Scientist: The target is a thioesterase from Gammaproteobacteria: MYSQTIQPRFNETDALGHINNTVVAAWFEGCRDPLFRLFTPELNPAQWRLILAKFSVEFHAELFYGEPVEIRTWVSRVGTSSFDVSQQAWQLGKHCASGVAVMVHYDFNAKQSAALTETLKAQLLAL

The starting nanobody, numbered sequentially along its chain, is: QVQLQESGGGLVQAGGSLRLSCAASGNTFSTYNMGWYRQAPGKEREFVAAISGDGSAVYADSVKGRFTISRDNAKNTVYLQMNSLKPEDTAVYYCASEGYSYWGQGTQVTVSS

Predicted complex (target, then binder):
């Protein structure tokens, strides 16, 4: 599990002064670079080896402008060629949102899924 | 913060079995990936096995098919079932929470020939 701190922007708020629910998905995606580097160390899109099959976000409490948000990220499931990235948004010690993204190891040249090596699986779980 | 305590180590003959336990205390255990590592005298600490919160397991090639990692999230405990033990499995075994680098104190496993 690793964490990253986000400073909410004023333009990320809704009309009631709370963070717009759609913003949380973008924060989660922006916090996956350490995971992406396991597959594409230089983050070069021409050498990409992952596809997103599915994601979901659950909202438990409102998030506010003016206080930092901690995004916690870990790999919660490892399959043959896919894995789950679980994420949480925390603000002021409160668990405000949860996310799950299903990532697939993919060979773009062969146009098919690729098996995760035991080394990659161990590295994913060690993040 | 998580606190980890290993148990179940000891002396066993080659071909024997042991079950290690790691009790975790503190925060939400189910969100942590848990691992077993080992260190033999004069060697670097090496990966043995890891398990995700939902039970996905990964093994080092040297133990695959002989060792089984499991977890009980209700008891905040991770296990390592070690079968067909070999003298080269002799080491101090450490429980770890992956990513946060929380470590137990270790438990000695000694496999006699």
């Amino acid at each position: 599990m690793y964490s990253q701190t986000i400073q909410p922007r004023f333009n990320e708020t809704d009309a009631l002064g709370h963070i717009n629910n759609t913003v949380v998905a973008a924060w989660f995606e922006g916090c996956r670079d350490p995971l992406f580097r396991l597959f594409t160390p230089e983050l070069n899109p021409a050498q990409w080896r992952l596809i997103l099959a599915k994601f979901s976000v659950e909202f438990h409490a409102e998030l506010f402008y003016g206080e930092p948000v901690e995004i916690r990220t870990w790999v919660s499931r490892v399959g043959t060629s896919s894995f789950d990235v679980s994420q949480q948004a925390w603000q002021l010690g409160k668990h405000c949102a949860s996310g799950v993204a299903v990532m697939v190891h993919y060979d773009f040249n062969a146009k098919q899924s690729a098996a995760l090596t035991e080394t990659l699986k161990a590295q994913l779980l060690a993040l | 913060q998580v606190q980890l305590q290993e148990s179940g180590g000891g002396l066993v003959q080659a071909g024997g079995s042991l079950r290690l336990s790691c009790a975790a205390s503190g925060n939400t255990f189910s969100t942590y990936n848990m691992g077993w590592y080992r260190q033999a005298p004069g060697k670097e600490r090496e990966f043995v096995a890891a398990i995700s919160g939902d039970g996905s397991a990964v093994y080092a090639d040297s133990v695959k098919g002989r060792f089984t990692i499991s977890r009980d999230n209700a008891k905040n405990t991770v296990y390592l079932q070690m079968n067909s033990l070999k003298p080269e499995d002799t080491a101090v075994y450490y429980c770890a929470s992956e990513g946060y680098s929380y470590w137990g104190q270790g438990t000695q496993v000694t496999v006699s020939s």

Colleague: Every structure and outcome here is a computed prediction, with no binding measurements behind it.

Scientist: What does p.Asp54Gln + p.Gly99Trp do to the nanobody?

Colleague: It makes a poorer predicted binder, so the starting sequence remains the working design. In CDR2, Asp54 rests against target Arg77, whereas Gln54 lies against Ser76. In CDR3, Gly99 forms a backbone hydrogen bond with target Ala126, which Trp99 gives up for contact with Met1. Binder Thr31 also loses its backbone bond to target Trp74. Those lost bonds may explain the decline, but neither replacement can be blamed alone.

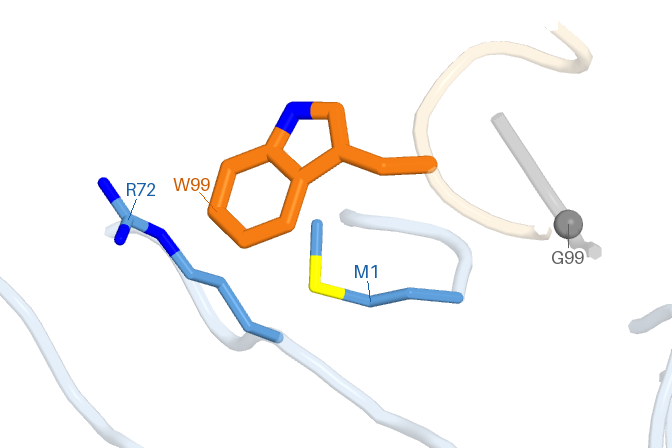
The p.Gly99Trp replacement, with the old residue in gray, the new in orange, and target Met1 and Arg72 in blue. In every panel, a dashed line is a polar contact in that particular model; only those that persist from model to model count as bonds in the text.

Scientist: How about p.Thr28Asp + p.Glu98Leu?

Colleague: Predicted binding is essentially unchanged, and neither is kept. Position 28 in CDR1 has no lasting target contact with either side chain. Binder Glu98 only grazes target Met1 and Leu127, while Leu98 settles against Leu125 and Ala126. That nonpolar pairing looks suitable, yet this mutant shows no net gain.

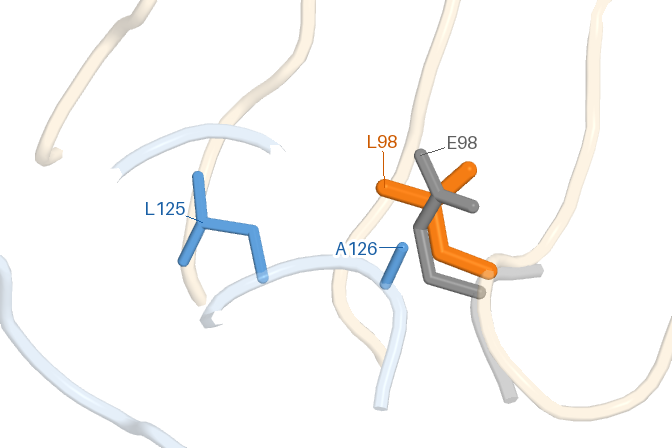
The p.Glu98Leu replacement beside target Leu125 and Ala126.

Scientist: And p.Tyr100Met, in CDR3?

Colleague: It is computed to be neutral, so Tyr100 stays. The tyrosine has no consistent target contact here and methionine merely brushes target Ala126, so little is lost or gained.

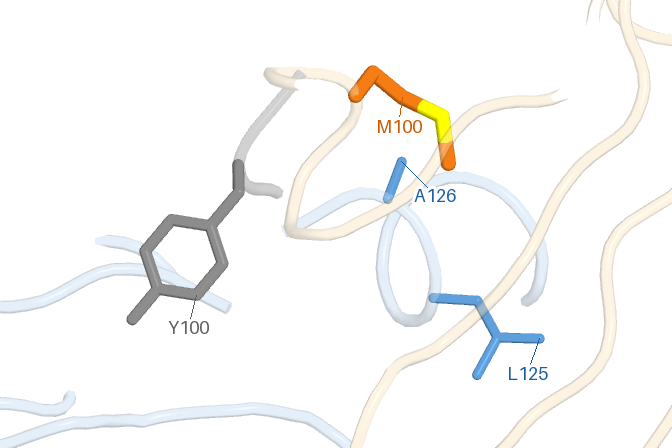
The p.Tyr100Met replacement with target Leu125 and Ala126.

Scientist: What happens with p.Ser52Leu + p.Asp54Glu + p.Ser56Thr in CDR2?

Colleague: That mutant is a far poorer predicted binder and is dropped. In the working design, Ser52 and Ser56 hydrogen-bond to the backbone of a target strand, at Ser76 and Val78 respectively, and Asp54 touches Arg77. The mutant cannot be placed reliably, so its contacts are unknown. Leucine adds bulk and removes a hydroxyl, which could disrupt the fit along the strand, though the other replacements may contribute.

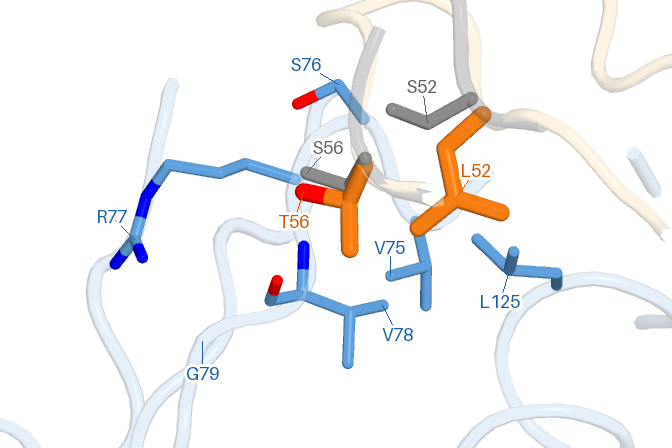
The p.Ser52Leu + p.Ser56Thr replacements overlaid on the earlier pose, with target Ser76, Arg77 and Val78.

Scientist: How does p.Asp54Asn + p.Val58Tyr fare?

Colleague: It is computed to be strongly unfavorable, and the working design stands. Binder Asp54 lies against target Arg77, and Val58 fits against Lys121 and Ala122 on a target helix. No dependable arrangement emerges for the mutant. A tyrosine ring may be too large beside the helix, but its effect cannot be separated from the change at 54.

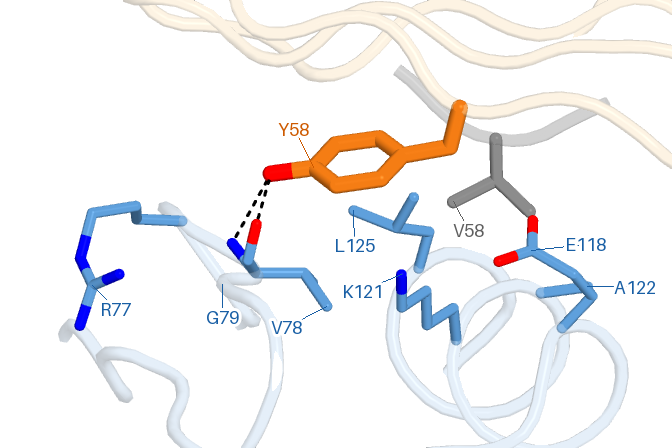
The p.Val58Tyr replacement with target Glu118, Lys121, Ala122 and Leu125.

Scientist: What about p.Asn33Arg + p.Gly53Ser + p.Tyr59Val?

Colleague: The result is a much poorer predicted binder, which is set aside. Asn33 in CDR1 hydrogen-bonds to the backbone of target Val75 and Leu125, bridging strand and helix. Binder Gly53 and Tyr59 only skim target Ser76 and Glu118, respectively. The mutant's placement is uncertain, but a long, charged arginine seems unlikely to reproduce asparagine's compact bridge, making it a suspect.

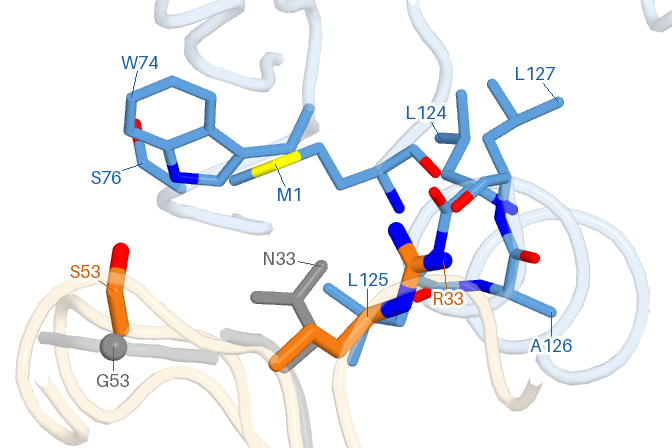
The p.Asn33Arg + p.Gly53Ser replacements overlaid on the earlier pose, with target Trp74, Ser76 and Leu125.

Scientist: What comes of p.Thr31Ile + p.Gly53Ser + p.Asp54Gly?

Colleague: This is a better predicted binder and becomes the working design. Ile31 keeps threonine's backbone hydrogen bond and contact with target Trp74, and its larger nonpolar side chain also reaches Met1. Ser53 hydrogen-bonds to target Trp74, where Gly53 hardly touched Ser76. Gly54 trades the contact with target Arg77 for a backbone-to-backbone bond with Ser76, perhaps because glycine lets the loop turn more freely. Binder Ser52 also gains contact with target Leu125. Any of these could help, so the credit belongs to the set.

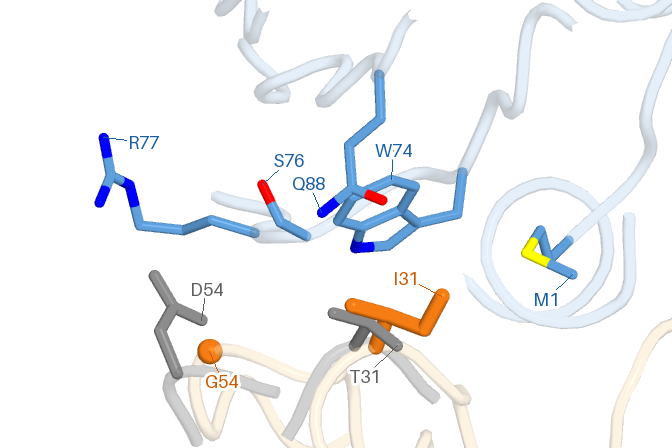
The p.Thr31Ile + p.Asp54Gly replacements with target Met1, Trp74, Ser76 and Arg77.

Scientist: On that background, what does p.Glu98Leu do alone?

Colleague: It leaves predicted binding about level and is not adopted. Glu98 now leans on target Met1. Leu98 instead bonds to Met1 through their backbones and nestles against target Leu125 and Ala126. Meanwhile, the binder's framework Phe47 loses contact with target Ala122, so gains and losses may cancel.

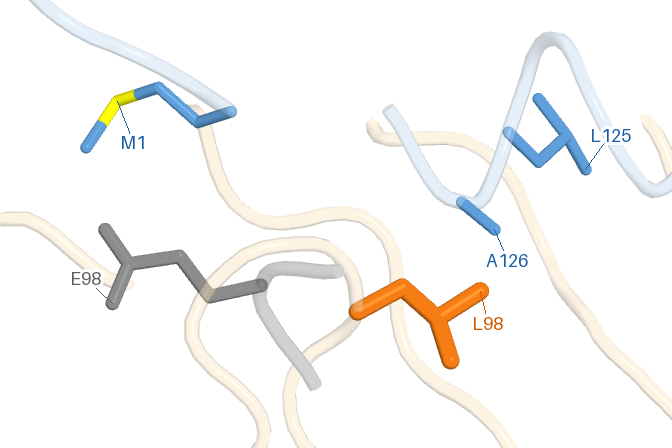
The p.Glu98Leu replacement with target Met1, Leu125 and Ala126.

Scientist: And p.Ile31Ala + p.Ser52Arg?

Colleague: The pair is computed to be highly unfavorable and is discarded. With no trustworthy complex for the mutant, only the old contacts offer clues. Alanine lacks most of the surface that Ile31 lays against target Met1 and Trp74. Arginine may not fit where little Ser52 bonds to target Ser76 and touches Leu125. Either or both could be responsible.

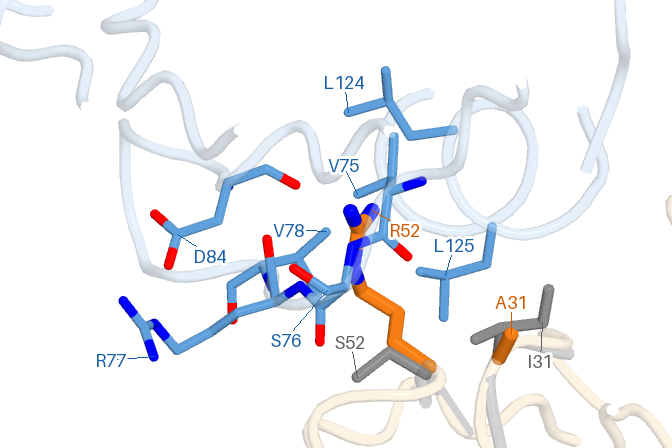
The p.Ile31Ala + p.Ser52Arg replacements overlaid on the earlier pose, with target Val75, Ser76 and Leu125.

Scientist: What is the effect of p.Tyr32Arg + p.Tyr100Pro?

Colleague: Together they are computed to be favorable, and both enter the working design. Tyr32 in CDR1 sits against target Met1, which Arg32 scarcely reaches. Tyr100 by now contacts target Ala126, whereas Pro100 has no persistent partner. The contacts therefore don't explain the gain. Proline might restrain CDR3 in a useful shape, but that is conjecture.

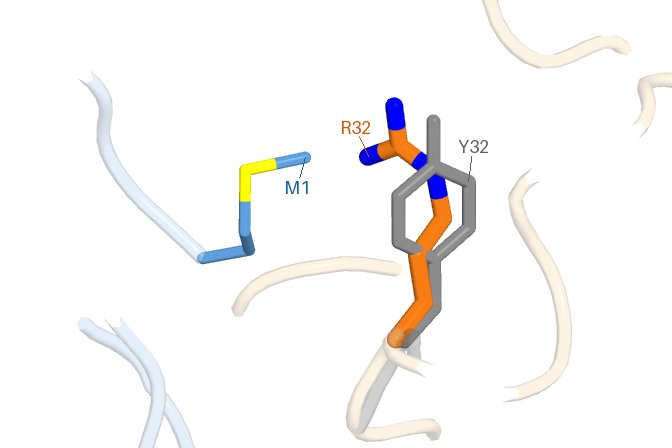
The p.Tyr32Arg replacement beside target Met1.

Scientist: How does p.Ile31Tyr compare?

Colleague: It gives a poorer predicted binder, so Ile31 is retained. Tyrosine still lies against target Trp74, but loses both the backbone hydrogen bond to it and the contact with Met1. Threonine and isoleucine can each support that bond, which suggests that the larger ring shifts the binder's backbone out of position.

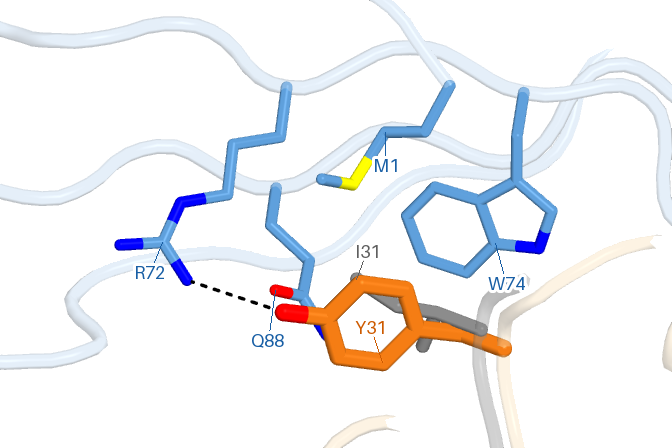
The p.Ile31Tyr replacement with target Met1, Arg72, Trp74 and Gln88.

Scientist: What about p.Thr28Glu + p.Ile31Phe + p.Val58Thr?

Colleague: That combination is computed to be unfavorable and is not carried forward. Glu28 turns a glancing contact with target Arg72 into a salt bridge. Thr58 preserves valine's contacts with target Lys121 and Ala122 and adds a hydrogen bond to Glu118, as does the backbone of binder Tyr59. However, Phe31, like tyrosine, touches target Trp74 while losing the bond to it and the Met1 contact. The ring plausibly costs more than the new polar contacts return, especially as polar groups must shed water to pair.

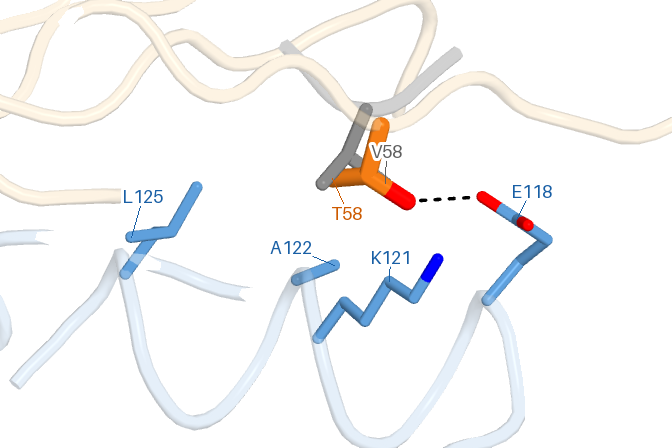
The p.Val58Thr replacement with target Glu118, Lys121 and Ala122.

Scientist: What does p.Glu98Leu do with Arg32 and Pro100 in the binder?

Colleague: Here it yields a better predicted binder and joins the working design. Position 98 moves from target Met1 to Ala126, a suitable nonpolar partner for leucine. Binder Gly99 gains a backbone-to-backbone bond with target Met1, although binder Ala50 loses contact with target Leu125. The same replacement is neutral before p.Tyr32Arg + p.Tyr100Pro, so its value depends on its neighbors, possibly through the shape of CDR3.

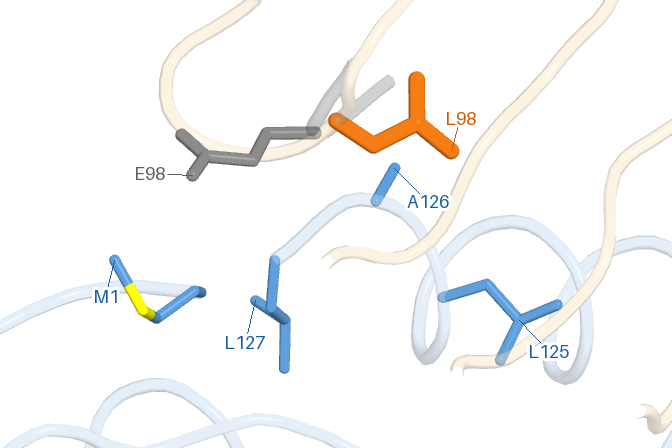
The p.Glu98Leu replacement with target Met1, Leu125, Ala126 and Leu127.

Scientist: And p.Asn33Ile?

Colleague: This mutant is a far poorer predicted binder, so Asn33 stays. It has no convincing placement on the target. Isoleucine is of broadly similar size, but its side chain cannot hydrogen-bond to the backbone of target Val75 and Leu125. As the only replacement, it isolates position 33, and losing that bridge is the likely cause.

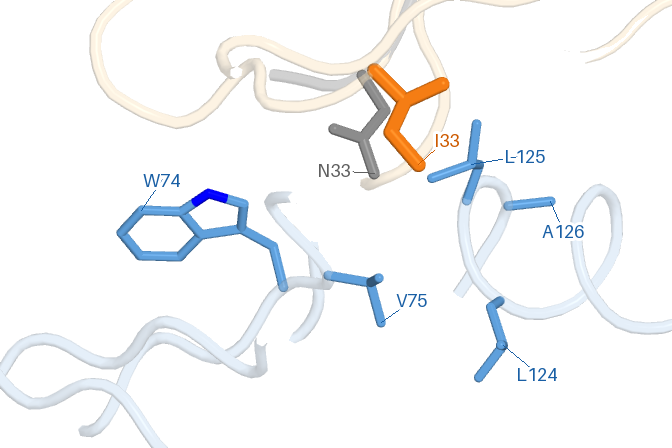
The p.Asn33Ile replacement overlaid on the earlier pose, with target Trp74, Val75 and Leu125.

Scientist: How does p.Ile31Leu + p.Asn33Val + p.Tyr59Gly turn out?

Colleague: It is computed to be very unfavorable, leaving the working design unchanged. The complex is too uncertain to give new contacts. Valine cannot supply Asn33's side-chain bonds either, which may be explanation enough. Reshaping Ile31 against target Met1 and Trp74, or removing Tyr59's faint contact with target Glu118, cannot be judged separately.

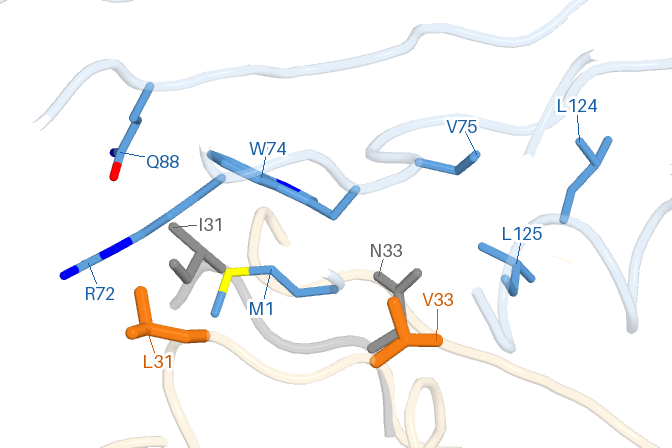
The p.Ile31Leu + p.Asn33Val replacements with target Met1, Trp74, Val75 and Leu125.

Scientist: What happens with p.Asn33Tyr + p.Ser52Tyr + p.Leu98Asp?

Colleague: A much poorer predicted binder results, and none of these is kept. Its position on the target is unresolved. Large rings replace the small residues that bond to the backbone of target Val75, Leu125 and Ser76, while a charge replaces the leucine beside target Ala126. Crowding, lost bonds and lost nonpolar contact could all contribute.

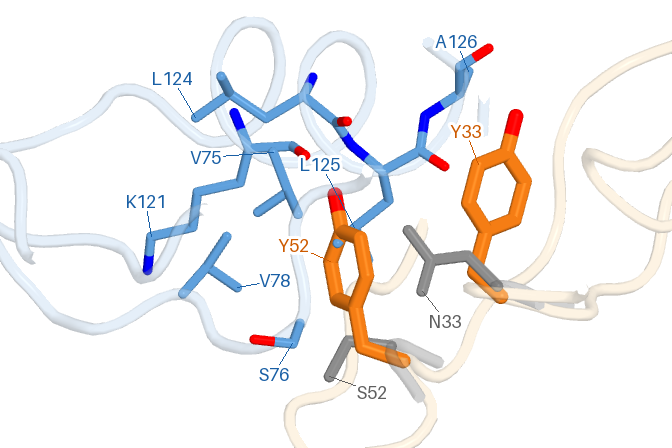
The p.Asn33Tyr + p.Ser52Tyr replacements overlaid on the earlier pose, with target Val75, Ser76 and Leu125.

Scientist: Which design is best overall?

Colleague: The one carrying p.Thr31Ile + p.Tyr32Arg + p.Gly53Ser + p.Asp54Gly + p.Glu98Leu + p.Tyr100Pro. It is a far better predicted binder than the start, with a confidently modelled interface. Its sequence is: QVQLQESGGGLVQAGGSLRLSCAASGNTFSIRNMGWYRQAPGKEREFVAAISSGGSAVYADSVKGRFTISRDNAKNTVYLQMNSLKPEDTAVYYCASLGPSYWGQGTQVTVSS

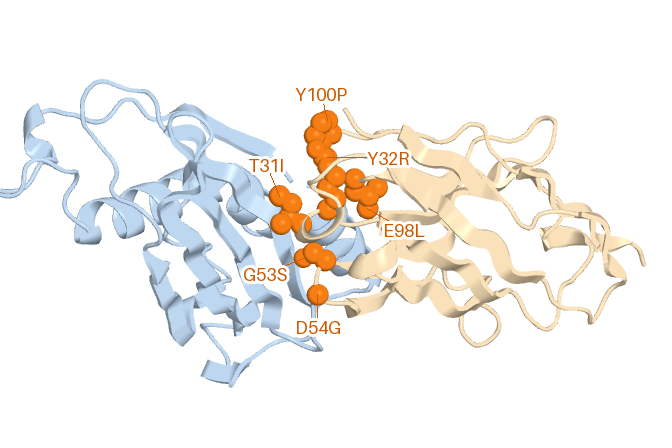
The whole final complex, with the target pale blue, the binder pale orange and side chains that differ from the start as orange spheres.

Scientist: So what does this target want from a binder?

Colleague: The predictions favor small residues that hydrogen-bond along the target strand from Trp74 to Val78, largely to its backbone. On the binder, that means Asn33, which also reaches target Leu125, serines at 52, 53 and 56, and glycine at 54.

Around these, they favor moderately sized nonpolar side chains: Ile31 against target Met1 and Trp74, Val58 against target Lys121 and Ala122, and Leu98 against target Ala126, with the leucine helping only once Arg32 and Pro100 are present. Gly99 bonds to the backbone of target Met1. From the framework, Phe47 contacts target Ala122 and Lys64 forms a salt bridge with target Glu118.

They disfavor giving up Asn33 or putting an aromatic ring at 31. Bulky residues at 52 or 58 also look risky, though that evidence comes only from combined replacements. Overall, the predictions favor preserving the hydrogen bonds along the strand over adding polar contacts at the edge of the site.